The starting design is a nanobody whose CDR2, CDR3 and neighbouring framework lie against a loop-rich patch of its target, a bacterial aminomethyltransferase folate-binding domain-containing protein. All structures and binding outcomes here are computed predictions, and none comes from an assay.

Target sequence: MKSLKRYSPIKFIDTPARIQVRNDWEVVLEYENEQKGPFLVDLSHIGKWDVEGEDLPLLRPAGLAIPKDSEQCLLTGDFLLNLIKWNWATIWHFSEDMPDFAEEFAFTNVTEAYALIALLGREAFSIMEKLTSLDLLSPKRKPPFLIMGPVVHIRSQVVVLSRERDRSAVLVACPRGYGQSIAEIMLESGKEYRLRPGGENIFSSLREMWGGTTNPVNINREEGKVN

Starting nanobody: QVQLQESGGGLVQAGGSLRLSCAASGSLDNYDAWGWYRQAPGKEREFVATIQREGITLYADSVKGRFTISRDNAKNTVYLQMNSLKPEDTAVYYCAVLLRPPGGPGRGKVYWGQGTQVTVSS

The predicted pose of the binder on its target:
């Protein structure tokens, strides 16, 4: 009966238990029989922007600080800023409220150009080892950090949010058209670990446990709670 | 209107030092960031160093450890201390500032100075 204008490139065969319509997206909050991880979570509805230009090192995109070096990330409140090159960053916003950056010259809303997938749980890196040769476990790199490179031969943005055993989290953004096939391959590669789809609530709860705590002076948390 | 005046450029031998200054109109409170860029003949303008209002600094890989950006709030001035200069540092150096956007989230406006020439001879 509802007419949805926005569709995730990813569809799991598992049965949703709780759904929310948000900004014209159908978002699965929970699947039936969500037991124990590891989980694969579709986050393709998350707001995403590109920021490109020579002036990027001067900018404060959405009021956010810029990391000191390429391939670094800063998590501030509900925003993750990923510095790809000195003149190119991406921004992902995990809150229900979509920020309005207006049509600023350097910001491009790329929400629907990418699939975004979270691989969560203790076995996340064992699964990723089957899918990419990227060095996600280097002791020289502290999460969060970004690596650009192939996942299942598809050029992807790979963000390691946490390597803390049971709370390990890897995010993969890829071009929209590859989202379904990458998700299916991830599920197959994680089958021995019982990898299964999870709803958005799993990601939100895990993110809170990492201490996604913002700077105390930046307190708009009462509006950022997930219900 | 934002006005920027660079100074301190000149000719120096390789291994030498220079200190660039950029005086900005108005109060430093008007700005969220300050920076130095450079453009060598026949090349695109490139990032050198920036400093944010909170004091966070960024440097291009080619200048890390040799250049230091700083600011003097009382003089409304930003500096670039350039040490261990190389012929590859020869360029026009531009001061830039990010004007704080009035009343809203989003991208502020960047203003550029007219540039000062730095020539490093070997």
């Amino acid at each position: 009966m509802k007419s949805l204008k926005r569709y995730s490139p990813i569809k799991f065969i598992d049965t949703p238990a709780r759904i929310q319509v948000r900004n014209d997206w159908e978002v699965v909050l929970e699947y039936e029989n969500e037991q124990k991880g590891p989980f694969l979570v579709d986050l393709s509805h998350i707001g995403k922007w590109d920021v490109e230009g020579e002036d990027l090192p001067l900018l404060r995109p959405a009021g956010l600080a810029i990391p000191k070096d390429s391939e670094q990330c800063l998590l501030t409140g509900d925003f993750l800023l990923n510095l790809i090159k000195w003149n190119w960053a991406t921004i992902w916003h995990f809150s229900e409220d979509m920020p309005d950056f207006a049509e600023e010259f350097a910001f491009t809303n790329v929400t629907e150009a990418y699939a975004l997938i979270a691989l969560l749980g203790r076995e996340a890196f064992s699964i990723m080892e089957k899918l990419t040769s990227l060095d996600l476990l280097s002791p020289k790199r502290k999460p969060p950090f970004l690596i650009m490179g192939p996942v299942v031969h598809i050029r992807s943005q790979v963000v390691v949010l946490s390597r803390e055993r049971d709370r390990s989290a890897v995010l993969v953004a890829c071009p929209r058209g590859y989202g379904q096939s990458i998700a299916e391959i991830m599920l197959e590669s994680g089958k021995e670990y019982r990898l299964r789809p999870g709803g958005e609530n799993i990601f939100s709860s895990l993110r809170e446990m990492w201490g996604g705590t913002t700077n105390p002076v930046n307190i708009n948390r009462e509006e950022g709670k997930v219900n | 209107q934002v006005q920027l005046q660079e100074s301190g450029g000149g000719l120096v031998q390789a291994g030498g030092s220079l200190r660039l200054s950029c005086a900005a109109s108005g109060s430093l409170d008007n700005y969220d960031a300050w920076g130095w860029y450079r453009q060598a003949p026949g090349k695109e303008r490139e990032f050198v160093a920036t400093i944010q209002r909170e004091g966070i600094t960024l440097y291009a890989d080619s200048v890390k450890g040799r250049f230091t950006i700083s600011r003097d709030n009382a003089k409304n001035t930003v500096y670039l201390q350039m040490n261990s200069l190389k012929p590859e540092d020869t360029a026009v150096y531009y001061c830039a500032v990010l004007l704080r956007p009035p009343g809203g989230p989003g991208r502020g406006k960047v203003y550029w100075g007219q540039g000062t020439q730095v020539t490093v001879s070997s």

Numbering runs sequentially along each chain, without an antibody scheme. The target's helical Pro57 and Leu58 form a hydrophobic centre, covered by binder Ala33, Tyr37, Phe47, Thr50 and Val110. Around it, binder Arg45, Glu54, Lys64 and Arg107 form salt bridges with target Glu54, Arg60, Asp69 and Asp55, respectively. This is the first working design.

Trial 1 changes glycine 106 to lysine and valine 110 to asparagine, both in CDR3. Gly106 grazes target Arg60, while Val110 rests against target Asp55 and Leu58. Predicted affinity decreases sharply. The variant cannot be placed reliably, so its contacts are unknown. A polar amide may cover the leucine poorly, and the lysine may be repelled by the arginine.

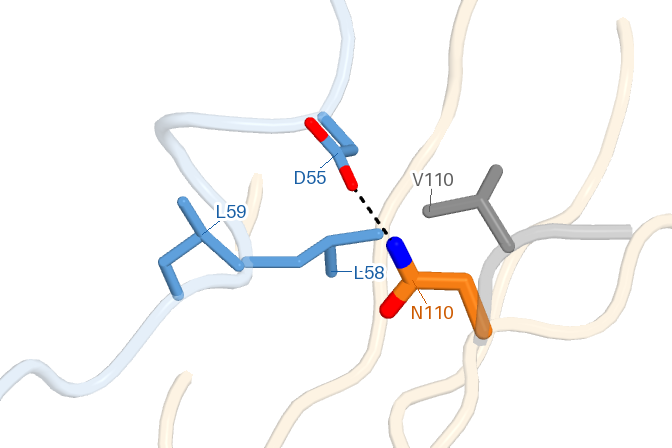
Valine 110 to asparagine near target Asp55, Leu58 and Leu59, with the old side chain gray, the new one orange and target residues blue. Here and below, any dashes link polar atoms that lie close in one sampled model; some don't hold up in repeat predictions, and the text doesn't count them.

Trial 2 mutates glutamine 52 to phenylalanine and leucine 58 to lysine in CDR2. Gln52 hydrogen bonds to target Arg60, and the binder's Leu58 touches target Pro57, Ile66 and Lys68. The variant is predicted to bind far more weakly. No dependable pose emerges. Phenylalanine cannot keep the hydrogen bond, and the lysine would bring positive charge near target Lys68, so either could contribute.

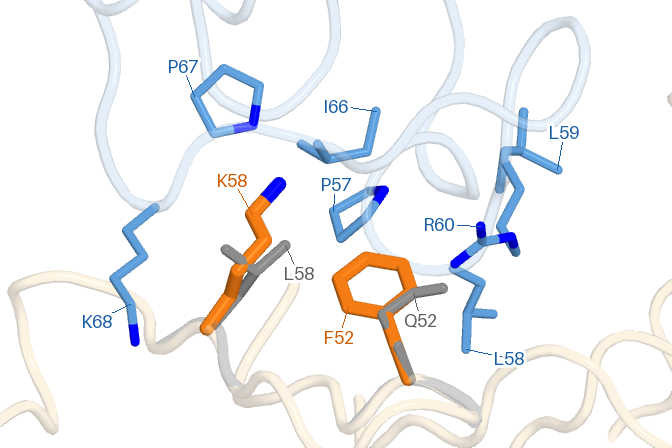
Glutamine 52 to phenylalanine and leucine 58 to lysine, laid onto the earlier pose near target Pro57, Arg60, Ile66 and Lys68.

Trial 3 pairs leucine 98 to isoleucine with arginine 107 to lysine. Leu98 touches target Leu59, while Arg107 pairs with target Asp55 and lies along Leu59, Ala106 and Phe107. These mutations are expected to reduce affinity greatly. The binding geometry is uncertain, and this trial alone cannot separate the two conservative substitutions.

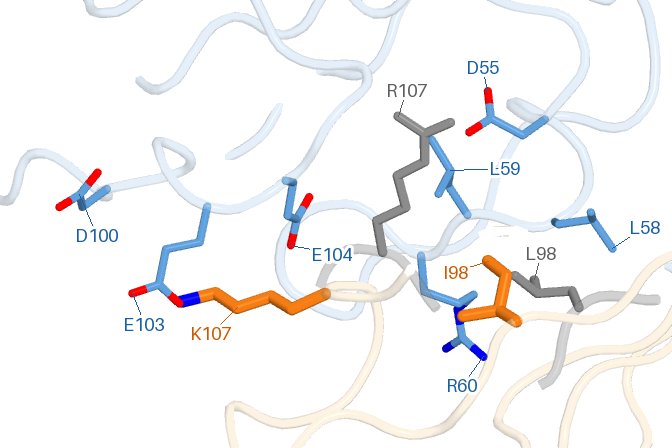
Arginine 107 to lysine and leucine 98 to isoleucine, with target Asp55, Leu58, Leu59 and Arg60.

Trial 4 takes glutamate 54 to aspartate and proline 105 to isoleucine. The binder's Glu54 forms a salt bridge with target Arg60, and Pro105 has no lasting contact. Predicted affinity increases, and both mutations enter the working design. Asp54 keeps the bridge. Ile105 meets target Ala62 and Phe101 and hydrogen bonds to Ala62 backbone to backbone, while binder Arg107 gains a bond to the backbone of target Glu52. Replacing proline frees a backbone NH and adds hydrophobic reach, which may help, although the aspartate could share the credit.

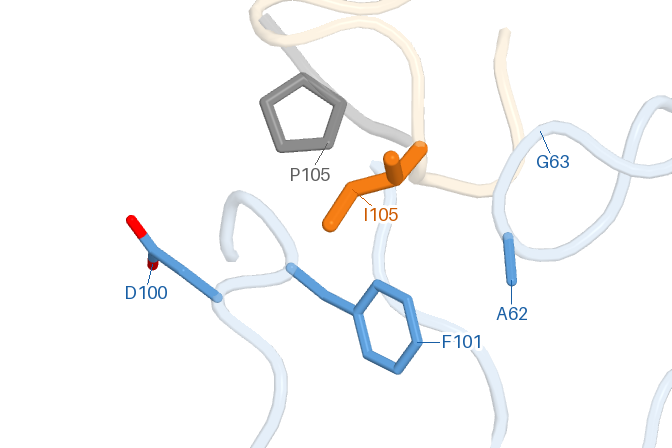
Proline 105 to isoleucine beside target Ala62, Gly63, Asp100 and Phe101.

Trial 5 combines threonine 50 to leucine, glycine 106 to methionine and lysine 109 to tyrosine. Thr50 hydrogen bonds to the backbone of target Pro57 and touches Leu58. The other two only brush the target, both near Phe105. Binding is predicted to be much weaker. Leu50 still touches Pro57 but lacks the hydroxyl for that bond, and Met106 and Tyr109 find little to hold. The binder shifts, its Tyr37 leaving target Glu54 and Leu58 for Trp86, perhaps because the threonine helped fix its position.

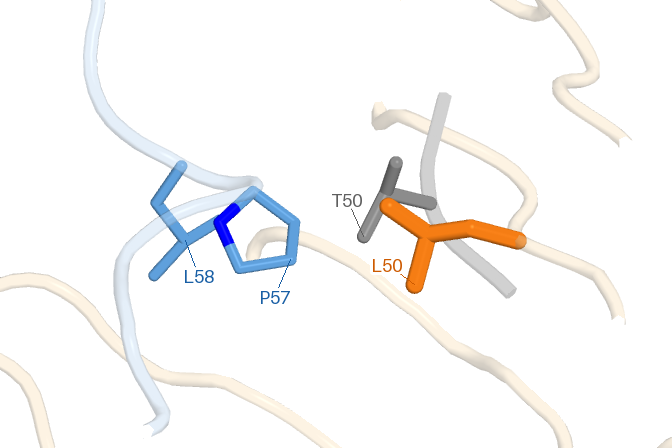
Threonine 50 to leucine against target Pro57 and Leu58.

Trial 6 changes leucine 58 to valine and glycine 108 to leucine. The binder's Leu58 spans target Pro57, Ile66 and Lys68, and Gly108 skims target Phe105. A large decrease in predicted affinity follows. Val58 reaches only Lys68. The backbone of Leu108 bonds to target Asp55, but the pose moves and binder Ala33 and Tyr37 lose target Leu58. Valine may be too short for its site, or the added CDR3 bulk may displace the binder.

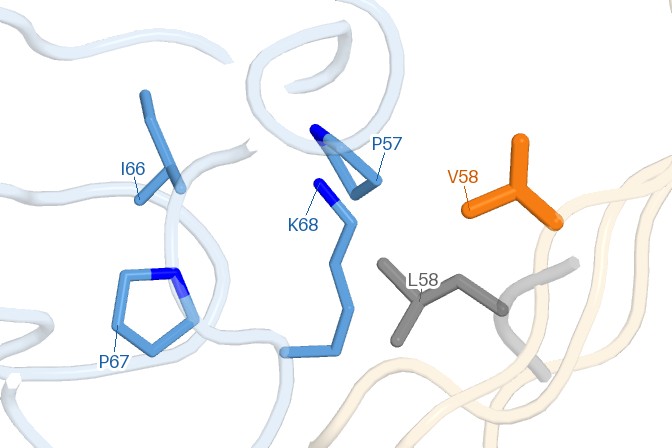
Leucine 58 to valine near target Pro57, Ile66, Pro67 and Lys68.

Trial 7 introduces leucine 98 to phenylalanine and arginine 107 to lysine. Leu98 contacts target Leu59. Arg107 now holds target Asp55, bonds to the backbones of Glu52 and Phe105, and lies against Leu59 and Phe107. The pair is expected to reduce affinity severely. No pose can be trusted. Lysine keeps the charge but lacks arginine's broad hydrogen-bonding head, and the phenyl ring may crowd the centre.

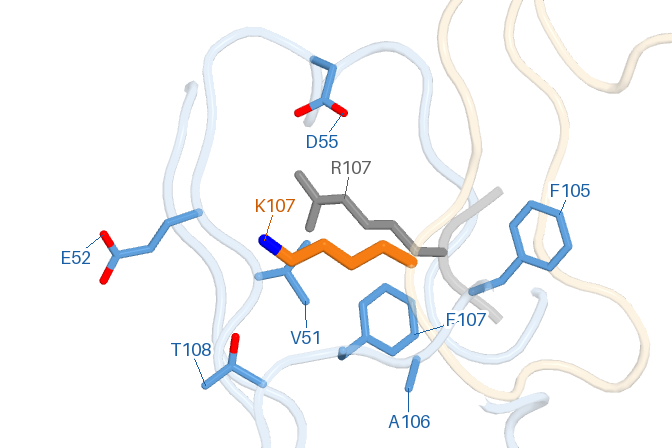
Arginine 107 to lysine, laid onto the earlier pose among target Glu52, Asp55, Phe105 and Phe107.

Trial 8 mutates only leucine 98 to isoleucine, again at the contact with target Leu59. The variant is predicted to bind more tightly and becomes the working design. Ile98 touches target Leu58 instead. Binder Arg100 and Lys64 gain bonds to the backbones of target Leu58 and Lys68, respectively, although binder Gln52 lets go of Arg60. Branching closer to the backbone probably fits the hydrophobic centre better. This also suggests that lysine 107 caused the loss in trial 3, though the background differed.

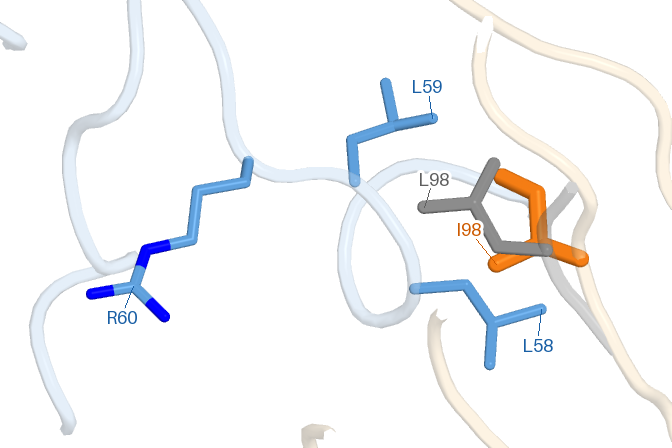
Leucine 98 to isoleucine beside target Leu58, Leu59 and Arg60.

Trial 9 makes three mutations: alanine 33 to valine, tyrosine 59 to phenylalanine and isoleucine 105 to leucine. Ala33 sits against target Leu58, Tyr59 grazes target Lys68, and Ile105 touches target Ala62 and Phe101. Predicted affinity decreases steeply. The pose is unresolved, leaving no contacts to explain the result. Lack of room for valine at the centre is one possibility.

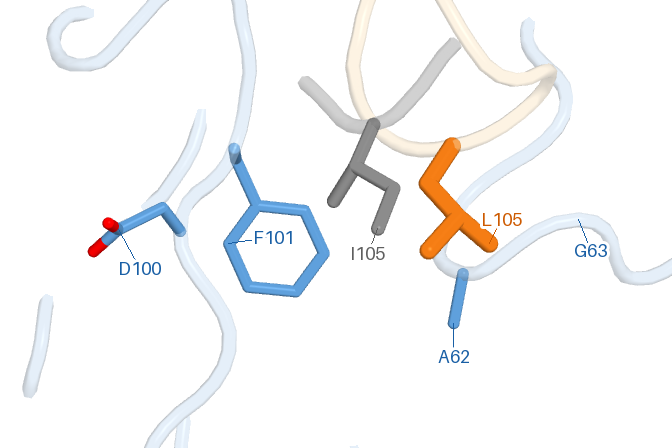
Isoleucine 105 to leucine near target Ala62, Gly63 and Phe101.

Trial 10 takes threonine 50 to alanine, glycine 104 to alanine and valine 110 to arginine. Thr50 bonds to the backbone of target Pro57, both it and Val110 touch target Leu58, and Gly104 skims target Arg60 and Gly63. Far weaker binding is predicted. The variant has no reliable placement. As in trials 5 and 1, the threonine hydroxyl is removed and the valine gives way to a polar group, so either may be responsible.

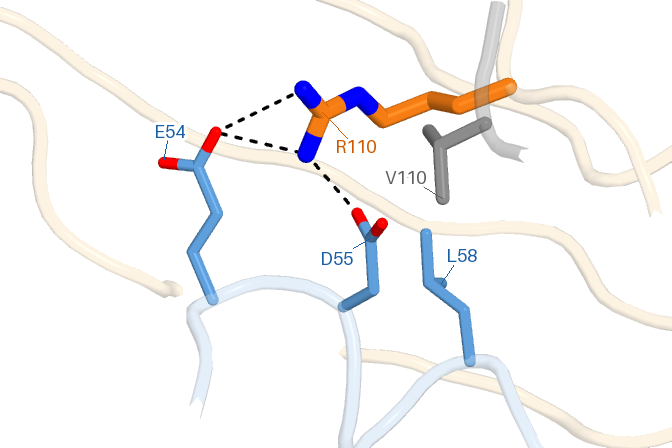
Valine 110 to arginine near target Glu54, Asp55 and Leu58.

Trial 11 returns aspartate 54 to glutamate and changes isoleucine 56 to valine. Asp54 pairs with target Arg60, which Ile56 touches lightly. The mutations are expected to reduce affinity. The glutamate retains the salt bridge, Val56 makes no steady contact, and binder Glu46 and Lys64 lose their hold on target Trp86 and Lys68, respectively. With trial 4, this hints that the shorter acid fits better, though neither trial isolates it.

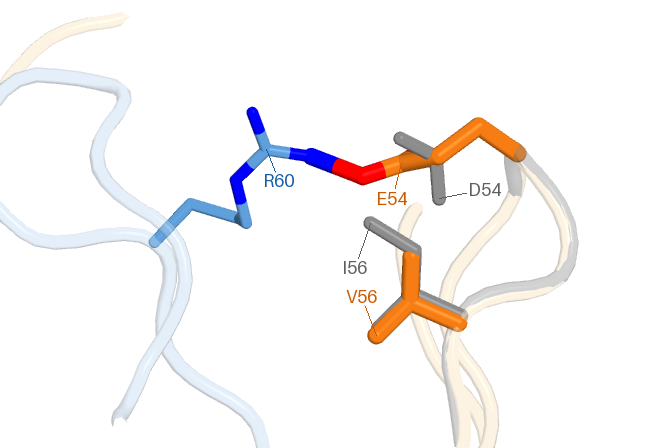
Aspartate 54 to glutamate and isoleucine 56 to valine beside target Arg60.

Trial 12 mutates isoleucine 98 to phenylalanine and arginine 107 to asparagine. Ile98 rests on target Leu58, and Arg107 links target Glu52, Asp55 and Phe107. Predicted affinity decreases by a wide margin. No credible pose is found. Asparagine has neither the charge nor the length of arginine, and the ring at position 98 may again be too bulky.

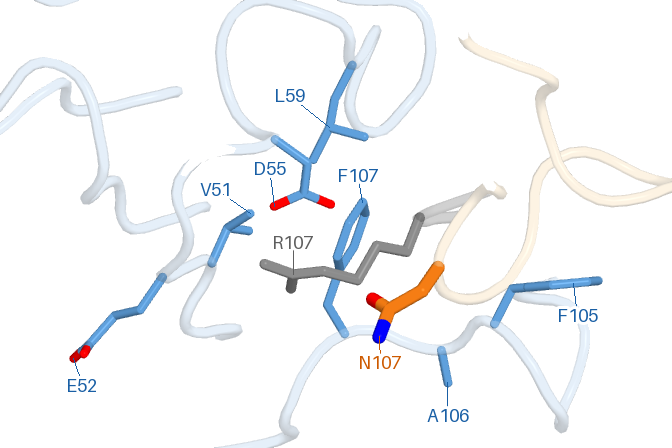
Arginine 107 to asparagine, laid onto the earlier pose near target Glu52, Asp55, Leu59 and Phe107.

Trial 13 combines leucine 58 to threonine, alanine 96 to leucine and glycine 106 to histidine. The binder's Leu58 touches target Pro57, Ile66 and Lys68. Ala96 grazes target Leu58, and Gly106 brushes target Phe101, Phe105 and Phe107. The variant is predicted to bind much more weakly. Thr58 keeps only Lys68, and neither Leu96 nor His106 settles against the target. Binder Tyr37 again slides toward target Trp86. The resemblance to trial 6 suggests that position 58 needs more reach.

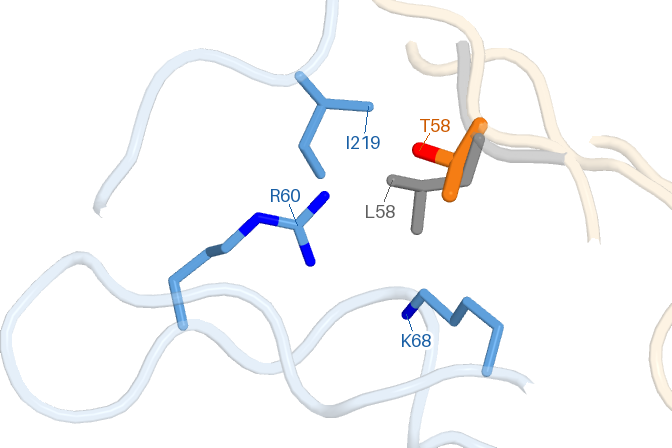
Leucine 58 to threonine, with the old binder laid onto the new pose near target Arg60, Lys68 and Ile219.

Trial 14 changes arginine 100 to serine, glycine 104 to proline and arginine 107 to methionine. Arg100 bonds to the backbone of target Leu58 and touches Arg60, Gly104 lies near target Gly63, and Arg107 pairs with target Asp55. The combination is expected to reduce affinity drastically. Its pose is undetermined. Removing both arginines probably costs their polar links, while proline may constrain the loop.

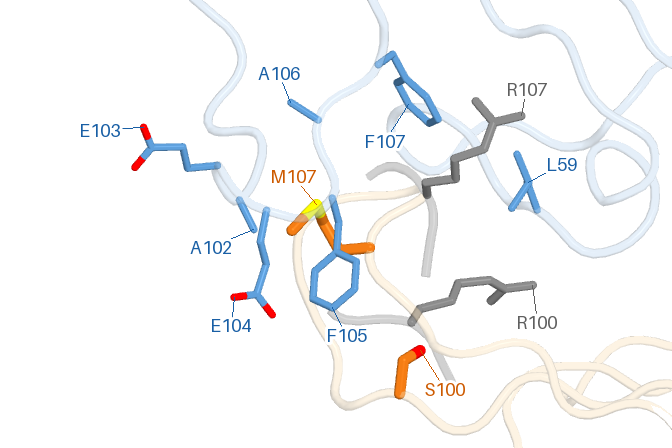
Arginine 107 to methionine and arginine 100 to serine, laid onto the earlier pose near target Leu59, Phe105 and Phe107.

Trial 15 introduces glutamine 52 to phenylalanine, isoleucine 105 to serine and glycine 106 to serine. Gln52 now bonds to the backbone of target Leu59, Ile105 touches target Ala62 and Phe101, and Gly106 skims the target's nearby phenylalanines. Predicted affinity decreases. In a shifted pose, Phe52 lies along target Leu58, Leu59 and Arg60, and Ser105 bonds to target Glu104, which Ser106 grazes. These contacts apparently fail to replace the glutamine's bond and the isoleucine's hydrophobic fit.

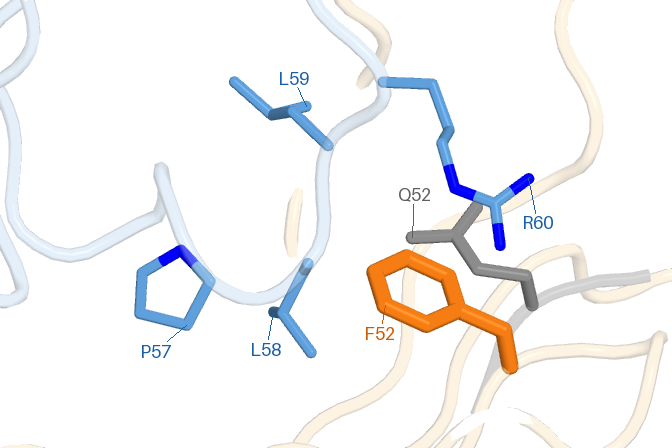
Glutamine 52 to phenylalanine beside target Pro57, Leu58, Leu59 and Arg60.

Trial 16 takes isoleucine 56 to aspartate, leucine 58 to tyrosine and glycine 106 to serine. Ile56 grazes target Arg60, the binder's Leu58 touches target Pro57, Ile66 and Lys68, and Gly106 has only faint contacts. The mutations are expected to enhance affinity, and all three join the working design. Asp56 forms salt bridges with target Arg60 and Lys68. Tyr58 lies along target Ile66, Pro67 and Lys68 and hydrogen bonds to Arg60 and the Ile66 backbone. Ser106 stays peripheral, while binder Gly103 and Gly104 gain backbone bonds to target Gly63 and Ala62. An acid and a long, hydroxyl-tipped ring plausibly complement this basic patch, though their shares are unknown.

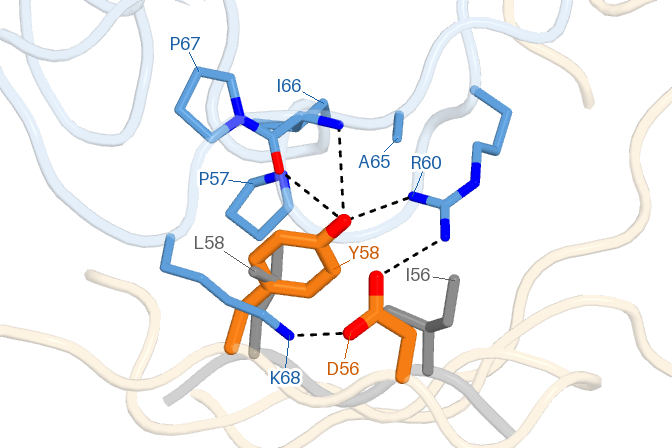
Leucine 58 to tyrosine and isoleucine 56 to aspartate among target Arg60, Ile66, Pro67 and Lys68.

Trial 17 pairs glutamine 52 to phenylalanine with tyrosine 58 to lysine. Gln52 touches target Arg60, and Tyr58 bonds to target Arg60 and Ile66 while covering Pro67 and Lys68. The variant is predicted to bind more weakly. Phe52 contacts target Leu58 and Arg60, but the new lysine touches only target Lys68. Trading tyrosine's hydrogen bonds for a like charge is a likely cost, although phenylalanine 52 has also appeared only in weaker predicted binders.

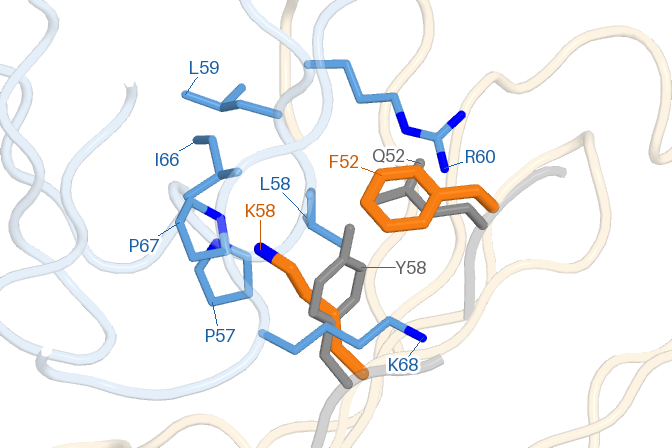
Tyrosine 58 to lysine and glutamine 52 to phenylalanine near target Leu58, Arg60, Ile66 and Lys68.

The best design overall is that of trial 16, carrying Asp54, Asp56, Tyr58, Ile98, Ile105 and Ser106. It is predicted to bind far more tightly than the start, with a confidently modelled interface.

Final nanobody: QVQLQESGGGLVQAGGSLRLSCAASGSLDNYDAWGWYRQAPGKEREFVATIQRDGDTYYADSVKGRFTISRDNAKNTVYLQMNSLKPEDTAVYYCAVILRPPGGISRGKVYWGQGTQVTVSS

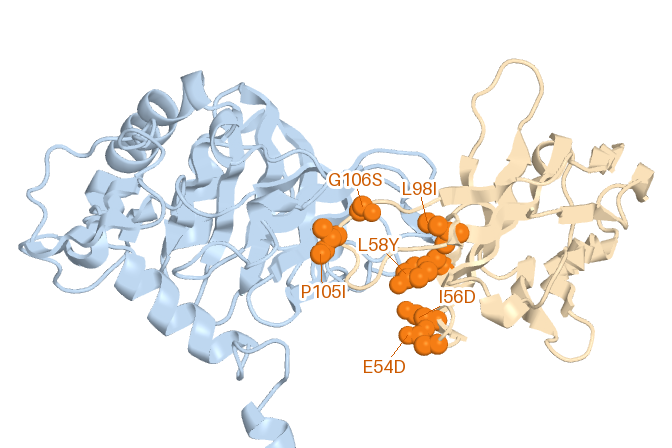
The final complex, with the target pale blue, the binder pale orange and side chains that differ from the start as orange spheres.

The predictions favor compact cover for target Pro57 and Leu58, supplied by binder Ala33, Ile98, Val110 and the hydrogen-bonding Thr50, framed by Tyr37 and Phe47. Target Arg60 and Lys68 suit acids at binder positions 54 and 56 and a tyrosine at 58, while target Asp55 and the Glu52 backbone suit arginine at binder position 107. In CDR3, the best design also keeps Arg100, glycines at 103 and 104 for backbone pairing, and a hydrophobic Ile105 against target Phe101 and Phe105.

The predictions argue against replacing binder Arg107 or Thr50, and against a short or positive residue at 58, phenylalanine at 52 or 98, a polar residue at 110, or bulk at 106. These cautions are inferences from mutations made in combination, since only isoleucine 98 is tested alone.